Designing a minibinder against phosphoglycerate mutase

The target is phosphoglycerate mutase from Candidatus Woesebacteria, possibly a single domain of it: MTYYIFRHGETFFTKNDVPYGDNYETAEIIPEAIPVIEKIGNYLNDKLENNNYTSPFKRSLQTVEIVEKITGKKFIPDVRLSEERVSHAKETLAQMEERLRSFLNDVKKGNPESVAICSHGWPIAAFISIITKDRVTKFDLSCYPKCGVLTVIEGTSLKTLDFN

The starting design is a 79-residue minibinder: MSFYYDGLSEEEITELANQHKDKFKPYVEKFMEEIKGIKDEYEIKAIANEIAYELLDKYGDEEEAYLLYAYMIVLAESN

This is the structural model for those sequences.
């Protein structure tokens, strides 16, 4: 089974390394993100099945919309893929891990050939560690690829493709 | 740019790491050797992550491994 994991497209906030603030759920991708996301879509065009999921956050929805147009494959929003709320004291690290494991357990049912996931930095770092090591620590959370990078996991083997 | 865990500055991380200097030394030496010629921040963080897991697996102290990870990142940014 192959995982295709990518972060939402670049936003004003990721580009400028500033907090989202009140724009946490509503922040949008910048126009410069579009051609990079199109490259990811072109790579995925002959690879996706029907097991594709996205965070419900605006920037993630905008990202997968571009990929959907290129691949003809739909992405299903799932609240378990939402950005971390640990830093806002609205969930613990253990609670975040629990929702991500719940998601992975559900999408592995039926033993699909592939699963695609569009999500956020901390959730992606946690996914990578859960899939490859079956554990999550605090020092995993800063280890996520930047926007425009596709992570491909086959078993415990991981590679990244940088489309920037 | 610089990366602070739990809101600590680079100086604060270094001061804490000095309390573990002898234990951290072989891990830091391994890290600095392995990142030679690598400029990609994700690759550097991945190397630091794996080395922090080596210390965690040996001594079982998650806070100490996290401190080692943070210290290695401080050193990489100063390099």
């Amino acid at each position: 089974m192959t995982y295709y994991i990518f972060r939402h497209g670049e936003t004003f906030f990721t580009k400028n390394d500033v907090p989202y603030g009140d724009n946490y759920e509503t922040a949008e991708i910048i126009p410069e993100a579009i051609p990079v996301i199109e490259k990811i879509g072109n790579y995925l065009n002959d690879k996706l099945e029907n097991n594709n999921y996205t965070s419900p956050f605006k920037r993630s929805l905008q990202t997968v919309e571009i990929v959907e147009k290129i691949t003809g494959k739909k992405f299903i929003p799932d609240v378990r893929l939402s950005e971390e709320r640990v830093s806002h004291a609205k969930e613990t690290l253990a609670q975040m891990e629990e929702r991500l494991r719940s998601f992975l357990n559900d999408v592995k049912k039926g033993n699909p050939e592939s699963v695609a996931i569009c999500s956020h930095g901390w959730p992606i770092a946690a996914f990578i560690s859960i899939i490859t090591k079956d554990r999550v620590t605090k020092f995993d959370l800063s280890c996520y690829p930047k926007c425009g990078v596709l992570t491909v996991i086959e078993g415990t083997s991981l590679k990244t493709l940088d489309f920037n | 740019m610089s990366f602070y865990y739990d809101g600590l500055s680079e100086e604060e991380i270094t001061e804490l790491a000095n309390q573990h200097k002898d234990k951290f030394k072989p891990y830091v030496e391994k890290f600095m050797e392995e990142i030679k010629g690598i400029k990609d921040e994700y690759e550097i963080k991945a190397i630091a992550n794996e080395i922090a897991y080596e210390l965690l697996d040996k001594y079982g102290d998650e806070e100490e491994a996290y401190l080692l990870y943070a210290y290695m990142i401080v050193l990489a940014e100063s390099n």

The site lies mainly between target Lys133 and Pro145, a stretch of helix and loop that mixes charged residues (Lys133, Arg135, Lys138, Asp140) with more hydrophobic ones (Phe139, Cys143, Tyr144, Pro145). The binder meets it chiefly with its second and third helices. Below, residues numbered above 100 belong to the target and all others to the binder. All structures and outcomes here are computed, and none has been measured.

1. Problem: Is the starting binder improved by F3E/Q19K/Y69F? Solution: It appears so; predicted binding improves. On binder helix 3, Tyr69 lies against target Phe139 and Cys143 and hydrogen-bonds to Ser142. Phe69 lacks the hydroxyl for that bond but still touches the same residues, suggesting that the ring is what suits this patch. In the binder's opening loop, Glu3 gives up the contact Phe3 makes with Ser142, while position 19 on helix 1 has no lasting target contact before or after. No single mutation can be credited, and all three pass into the current lead.

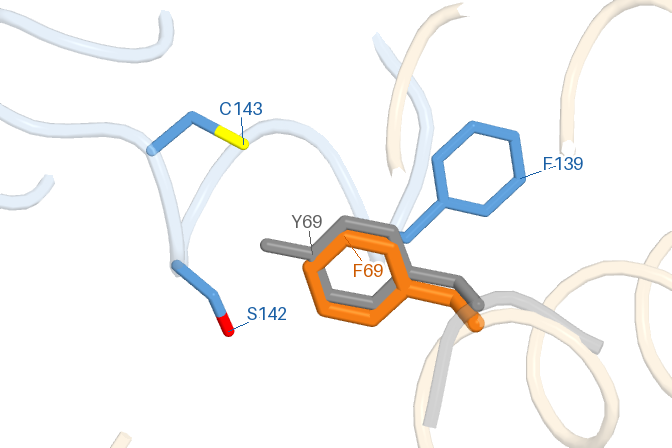
Y69F beside target Phe139, Ser142 and Cys143, with the old side chain in gray, the new one in orange and target residues in blue. Here and below, any dashes link polar atoms that lie close in one sampled model; some don't hold up in repeat predictions, and the text doesn't count them.

2. Problem: Could you tell me whether A46V tends to improve or spoil binding? Solution: It tends to improve predicted binding. Neither alanine nor valine at this helix 2 position touches the target consistently, and binder Phe69 loses its contact with target Ser142, so the contacts do not explain the gain. Val46 joins the current lead.

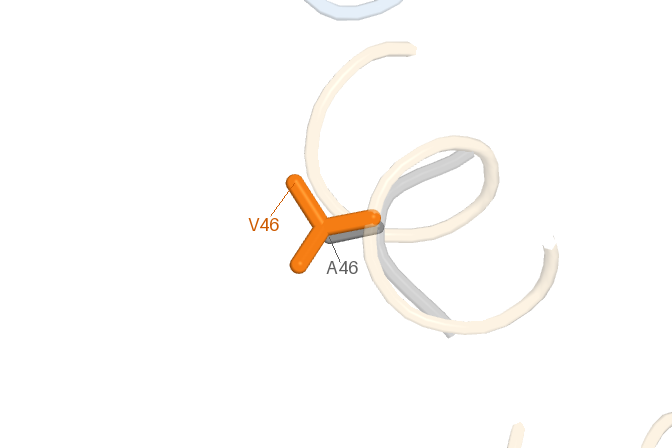
A46V on the binder, with no target residue near enough to draw.

3. Problem: Does D6E/Y53H/Y66H damage the interface? Solution: No, binding is predicted to hold about level. Tyr53 on helix 2 rests against target Lys133, Arg135 and Phe139 and hydrogen-bonds to Thr137 and Asp140. His53 loses Thr137 but keeps the bond to Asp140 and adds one to Arg135, so another ring with polar atoms seems able to do similar work. On helix 3, His66 touches target Lys138 and Phe139 as Tyr66 does, and loop position 6 has no regular partner either way. Nearby, binder Leu56 shifts from Phe139 to Arg135, and Glu50 pairs with Lys133. The current lead is unchanged.

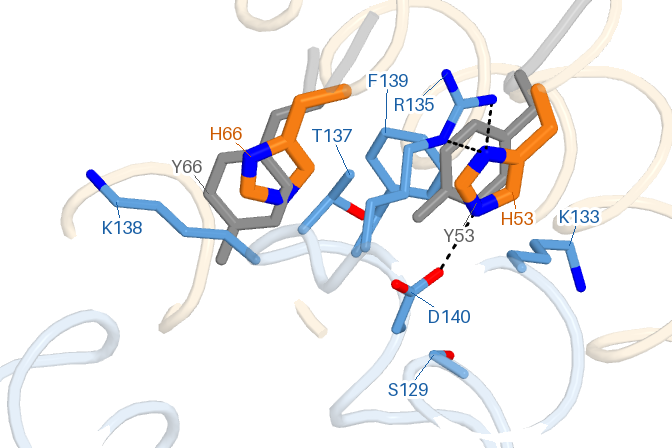
Y53H/Y66H among target residues including Lys133, Arg135, Thr137, Lys138, Phe139 and Asp140.

4. Problem: What effect does D57E/E62V/Y66N have on affinity? Solution: Predicted affinity decreases sharply. In the current lead, Asp57 on helix 2 forms a salt bridge with target Arg135, while on helix 3 Glu62 grazes Thr137 and Tyr66 covers Lys138 and Phe139. The variant cannot be placed reliably on the target, so its contacts are unknown. Trading the ring at 66 for a small amide may remove useful packing, though either other mutation could be responsible. None is kept.

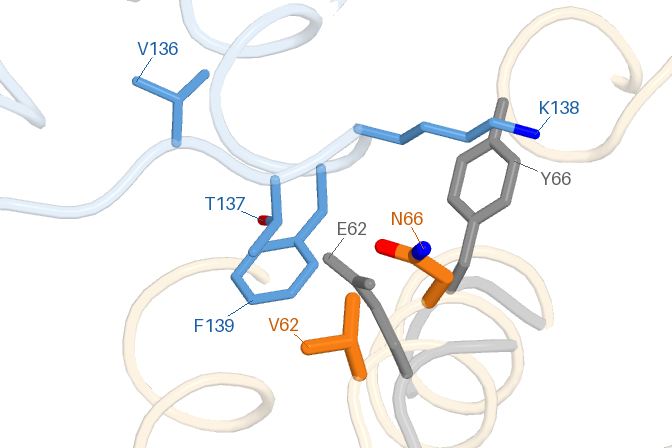
E62V/Y66N with target Val136, Thr137, Lys138 and Phe139.

5. Problem: Relative to the current lead, would Y42F/N49F/D57F raise or lower binding? Solution: It is expected to lower it greatly. All three positions lie on helix 2. Tyr42 sits against target Cys143, Tyr144 and Pro145, Asn49 hydrogen-bonds to Asp140 and the backbone of Phe139, and Asp57 pairs with Arg135. No dependable complex emerges for the variant. Phenylalanine side chains cannot supply those polar bonds, which is a plausible reason, but the individual effects cannot be separated. The variant is set aside.

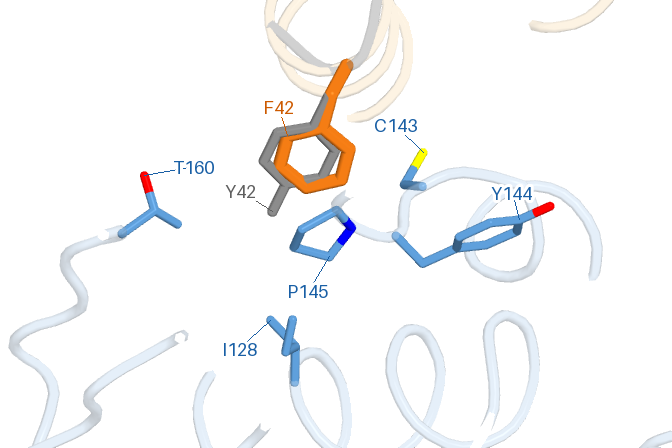
Y42F overlaid on the earlier design's pose, near target Ile128, Cys143, Tyr144, Pro145 and Thr160.

6. Problem: Is the binder improved by K58E? Solution: It appears not; predicted binding stays about the same. The mutation reverses a charge on helix 2, right beside binder Asp57, but neither Lys58 nor Glu58 has a lasting partner on the target, which probably explains the tolerance. Lys58 stays.

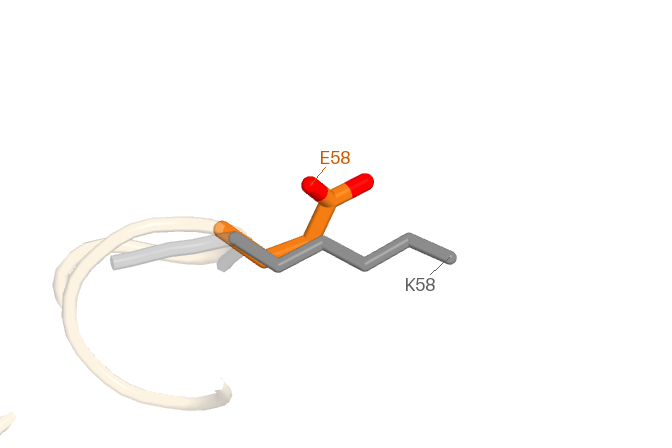
K58E on the binder, with no target residue within drawing distance.

7. Problem: Does T14I tend to improve or spoil binding? Solution: It seems to do neither in the prediction. A small polar side chain on helix 1 becomes a hydrophobic one, but neither engages the target steadily, so the added nonpolar surface apparently has nothing there to cover. The current lead keeps Thr14.

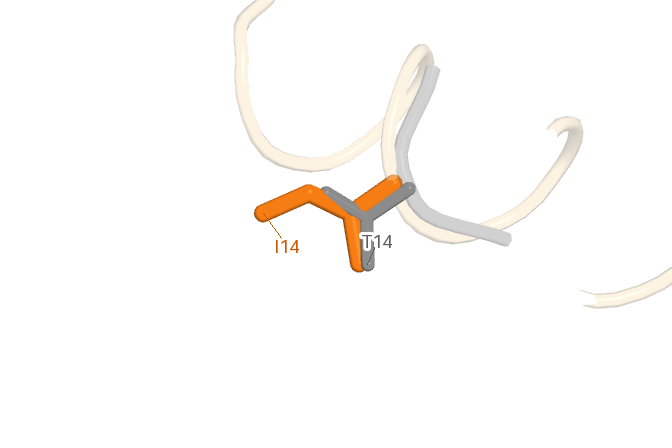
T14I on the binder, with no target residue close enough to show.

8. Problem: Can you tell me whether Y53A damages the interface? Solution: Yes, predicted binding suffers heavily. Ala53 still reaches target Phe139, but it loses the tyrosine's packing against Lys133 and Arg135 and its hydrogen bonds to Thr137 and Asp140. Binder Tyr4 and Phe69 pick up contact with Ser142, evidently without making up the difference. Because this mutation comes alone, it ties the loss to position 53, where a methyl group seems unable to span the site or bond to it. Tyr53 is retained.

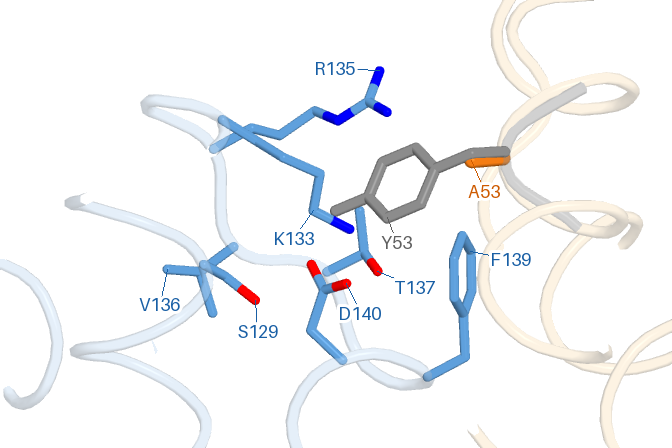
Y53A facing target residues including Lys133, Arg135, Thr137, Phe139 and Asp140.

9. Problem: How does E10K/F24Y/L56F affect affinity? Solution: Predicted affinity increases. Leu56 on helix 2 touches target Phe139, and the larger Phe56 extends to Thr137 as well. Binder Glu62 gains a hydrogen bond to the backbone of Lys138, although Met1 loses contact with target Trp122 and Asn49 no longer packs against Phe139. Positions 10 and 24 on helix 1 make no regular target contact in either form. Broader coverage by the new ring is a reasonable explanation, but L56F is not tested alone. All three mutations enter the current lead.

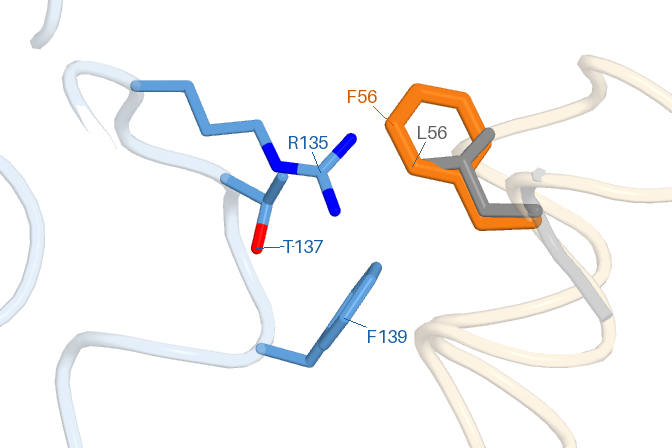
L56F next to target Arg135, Thr137 and Phe139.

10. Problem: Compared with the current lead, would Y53F be expected to raise or lower binding? Solution: Lower it, and by a wide margin in the prediction. Only a hydroxyl is removed, yet the hydrogen bonds to target Thr137 and Asp140 disappear, along with the contact with Lys133. Phe53 still lies against Arg135 and Phe139, but binder Asp57 loses its salt bridge to Arg135. Taken with the alanine and histidine variants, this suggests that position 53 needs a ring that can also hydrogen-bond, particularly to Asp140. The tyrosine stays.

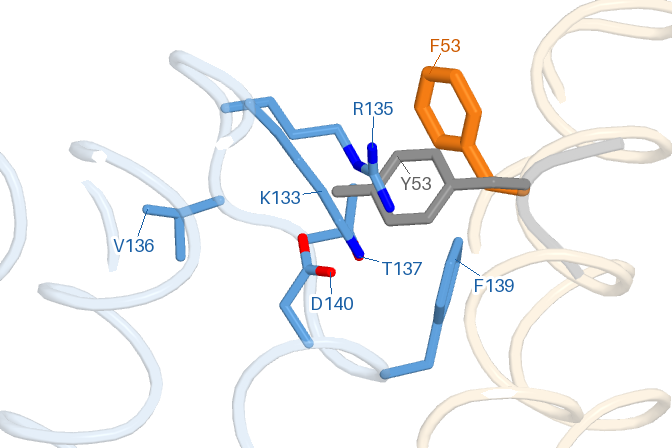
Y53F with target Lys133, Arg135, Val136, Thr137, Phe139 and Asp140.

11. Problem: Is the binder improved by Y4F/T14R/N49I? Solution: It appears not; modelled binding becomes much worse. Ile49 fits against target Phe139 and Cys143 but cannot make the hydrogen bonds that Asn49 forms with Asp140 and the Phe139 backbone. Binder Phe69 also shifts from Cys143 to Ser142, and Lys45 comes against Cys143. Positions 4 and 14 have no steady partners before or after, so the lost amide is the likeliest cause, though it is not isolated here. The current lead stands.

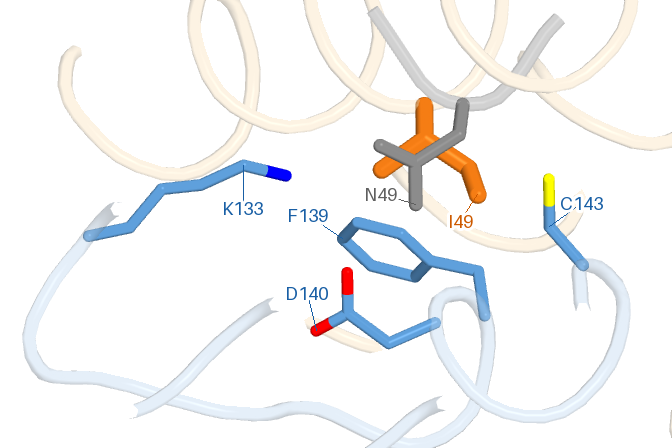
N49I beside target Lys133, Phe139, Asp140 and Cys143.

12. Problem: Could you let me know whether A52M/E62I/E63D tends to improve or spoil binding? Solution: It is predicted to spoil it badly. In the current lead, Ala52 on helix 2 meets target Phe139. On helix 3, Glu62 touches Thr137 and bonds to the Lys138 backbone, while Glu63 forms a salt bridge with Lys138. The variant has no trustworthy bound arrangement, so any explanation is an inference: methionine may crowd Phe139, isoleucine lacks a polar group, and the shorter aspartate may not reach the lysine. None is carried forward.

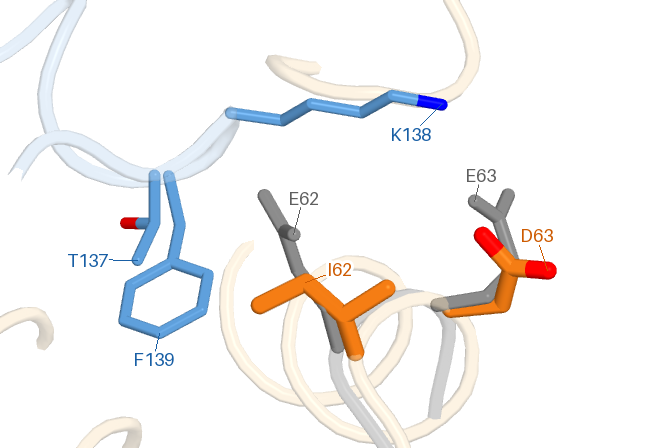
E62I/E63D superimposed on the earlier design's pose, with target Thr137, Lys138 and Phe139.

13. Problem: Does Y42F/E63L/F69W damage the interface? Solution: Yes, binding is expected to suffer greatly. Phe42 preserves the tyrosine's contacts with target Cys143, Tyr144 and Pro145. Leu63, however, only brushes Lys138 where Glu63 forms a salt bridge, and the bulkier Trp69 keeps Phe139 but exchanges Cys143 for Ser142. The missing charge pair and the altered fit at 69 are both plausible causes, and Y42F cannot be cleared on contacts alone. The variant is dropped.

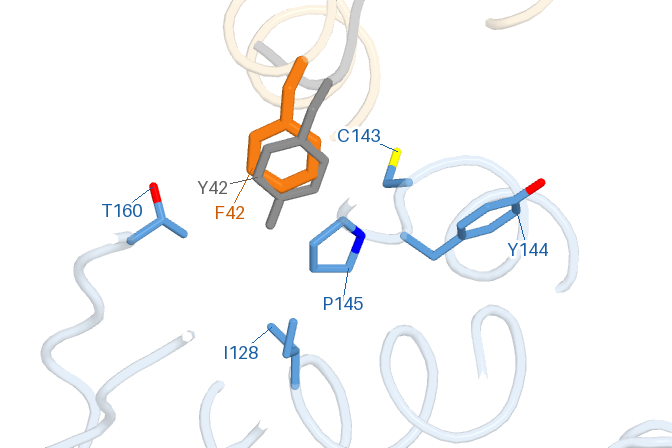
Y42F near target Ile128, Cys143, Tyr144, Pro145 and Thr160.

14. Problem: What does Y4T/K45L/N49F do to affinity? Solution: Computed affinity decreases steeply. In the current lead, Lys45 on helix 2 hydrogen-bonds to the backbone of target Ser142, and Asn49, a turn along, bonds to Asp140 and the Phe139 backbone. Loop residue Tyr4 has no consistent contact. The variant's placement is too uncertain to read, but leucine and phenylalanine side chains cannot form these bonds, which may account for the loss. The current lead is kept.

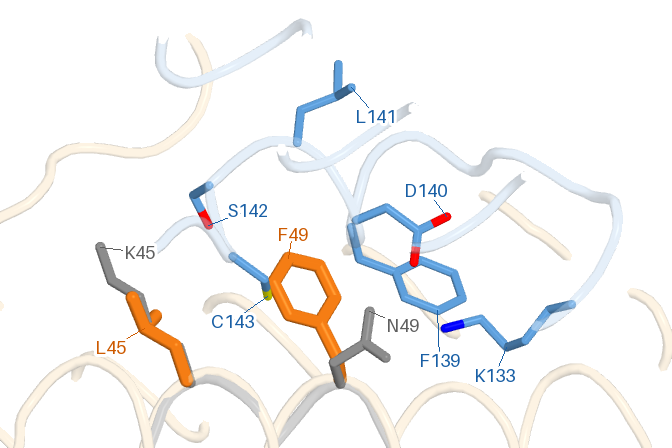
K45L/N49F laid over the earlier design's pose, near target residues including Phe139, Asp140, Ser142 and Cys143.

15. Problem: Relative to the current lead, would N49K raise or lower binding? Solution: Lower it substantially, according to the prediction. Lys49 forms a salt bridge with target Asp140 and touches Phe139 and Cys143, and binder Glu50 gains a salt bridge to Lys133. Yet the asparagine's bond to the Phe139 backbone is gone, Tyr53 loses its bond to Thr137, and Phe69 leaves Cys143. A compact amide seems to fit here in a way that a long charged chain cannot, even with an opposite charge available. Asn49 remains.

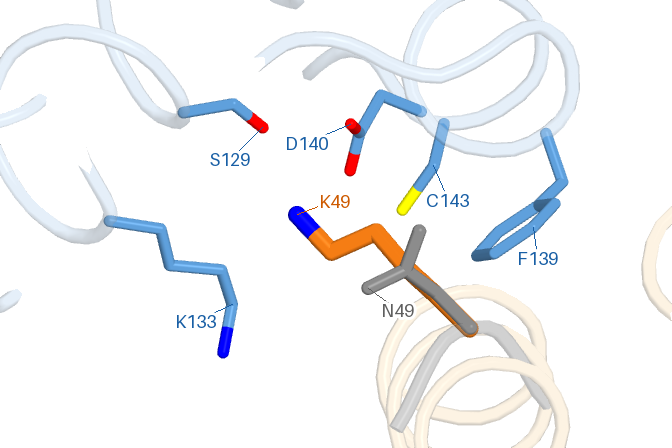
N49K with target Ser129, Lys133, Phe139, Asp140 and Cys143.

16. Problem: Is the binder improved by K45Y/A65I/F69V? Solution: It appears not; predicted binding is far weaker. In the current lead, Lys45 bonds to the backbone of target Ser142, while Ala65 and Phe69 on helix 3 both meet Phe139, with Phe69 also reaching Cys143. The variant settles into no convincing position on the target. Isoleucine may be too large at 65, valine too short at 69, or tyrosine unable to replace the lysine's bond, and this variant cannot distinguish among them. It is not adopted.

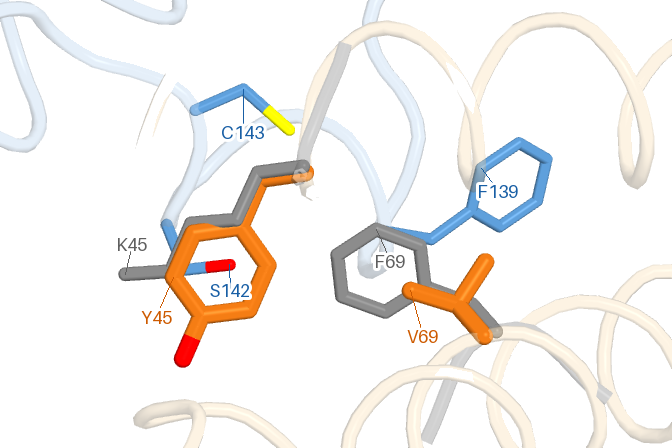
K45Y/F69V overlaid on the earlier design's pose, beside target Phe139, Ser142 and Cys143.

The best design overall is variant 9, which carries F3E/E10K/Q19K/F24Y/A46V/L56F/Y69F relative to the start. It is predicted to bind far better than the starting design, and its interface is modelled with confidence.

Its sequence is: MSEYYDGLSKEEITELANKHKDKYKPYVEKFMEEIKGIKDEYEIKVIANEIAYELFDKYGDEEEAYLLFAYMIVLAESN

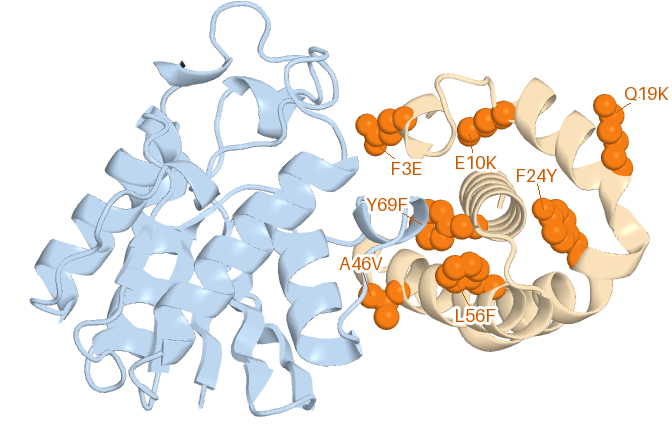
The whole final complex, with the target in pale blue, the binder in pale orange and side chains that differ from the start as orange spheres.

The predictions favor a binder that surrounds target Phe139 with a mix of small and aromatic side chains: alanines at 52 and 65, and rings at 53, 56, 66 and 69. Phenylalanine at 56 and at 69 each arrives with an improvement, though alongside other mutations. Binder Tyr42 extends the packing to target Cys143, Tyr144 and Pro145, and Val46 is favored for reasons the contacts do not reveal.

They also favor well-placed polar groups, most clearly at binder positions 53 and 49. Position 53 calls for a ring that hydrogen-bonds to target Asp140, with tyrosine retained and histidine apparently tolerated, and position 49 for an asparagine that bonds to Asp140 and the Phe139 backbone. Evidence from combined mutations also supports keeping Lys45 for the Ser142 backbone, Asp57 for Arg135, and Glu62 and Glu63 for Lys138. The predictions argue against alanine or phenylalanine at 53 and lysine at 49, and, less directly, against making the polar contact residues hydrophobic, enlarging the alanines beside Phe139, or putting a much larger or smaller side chain at 69.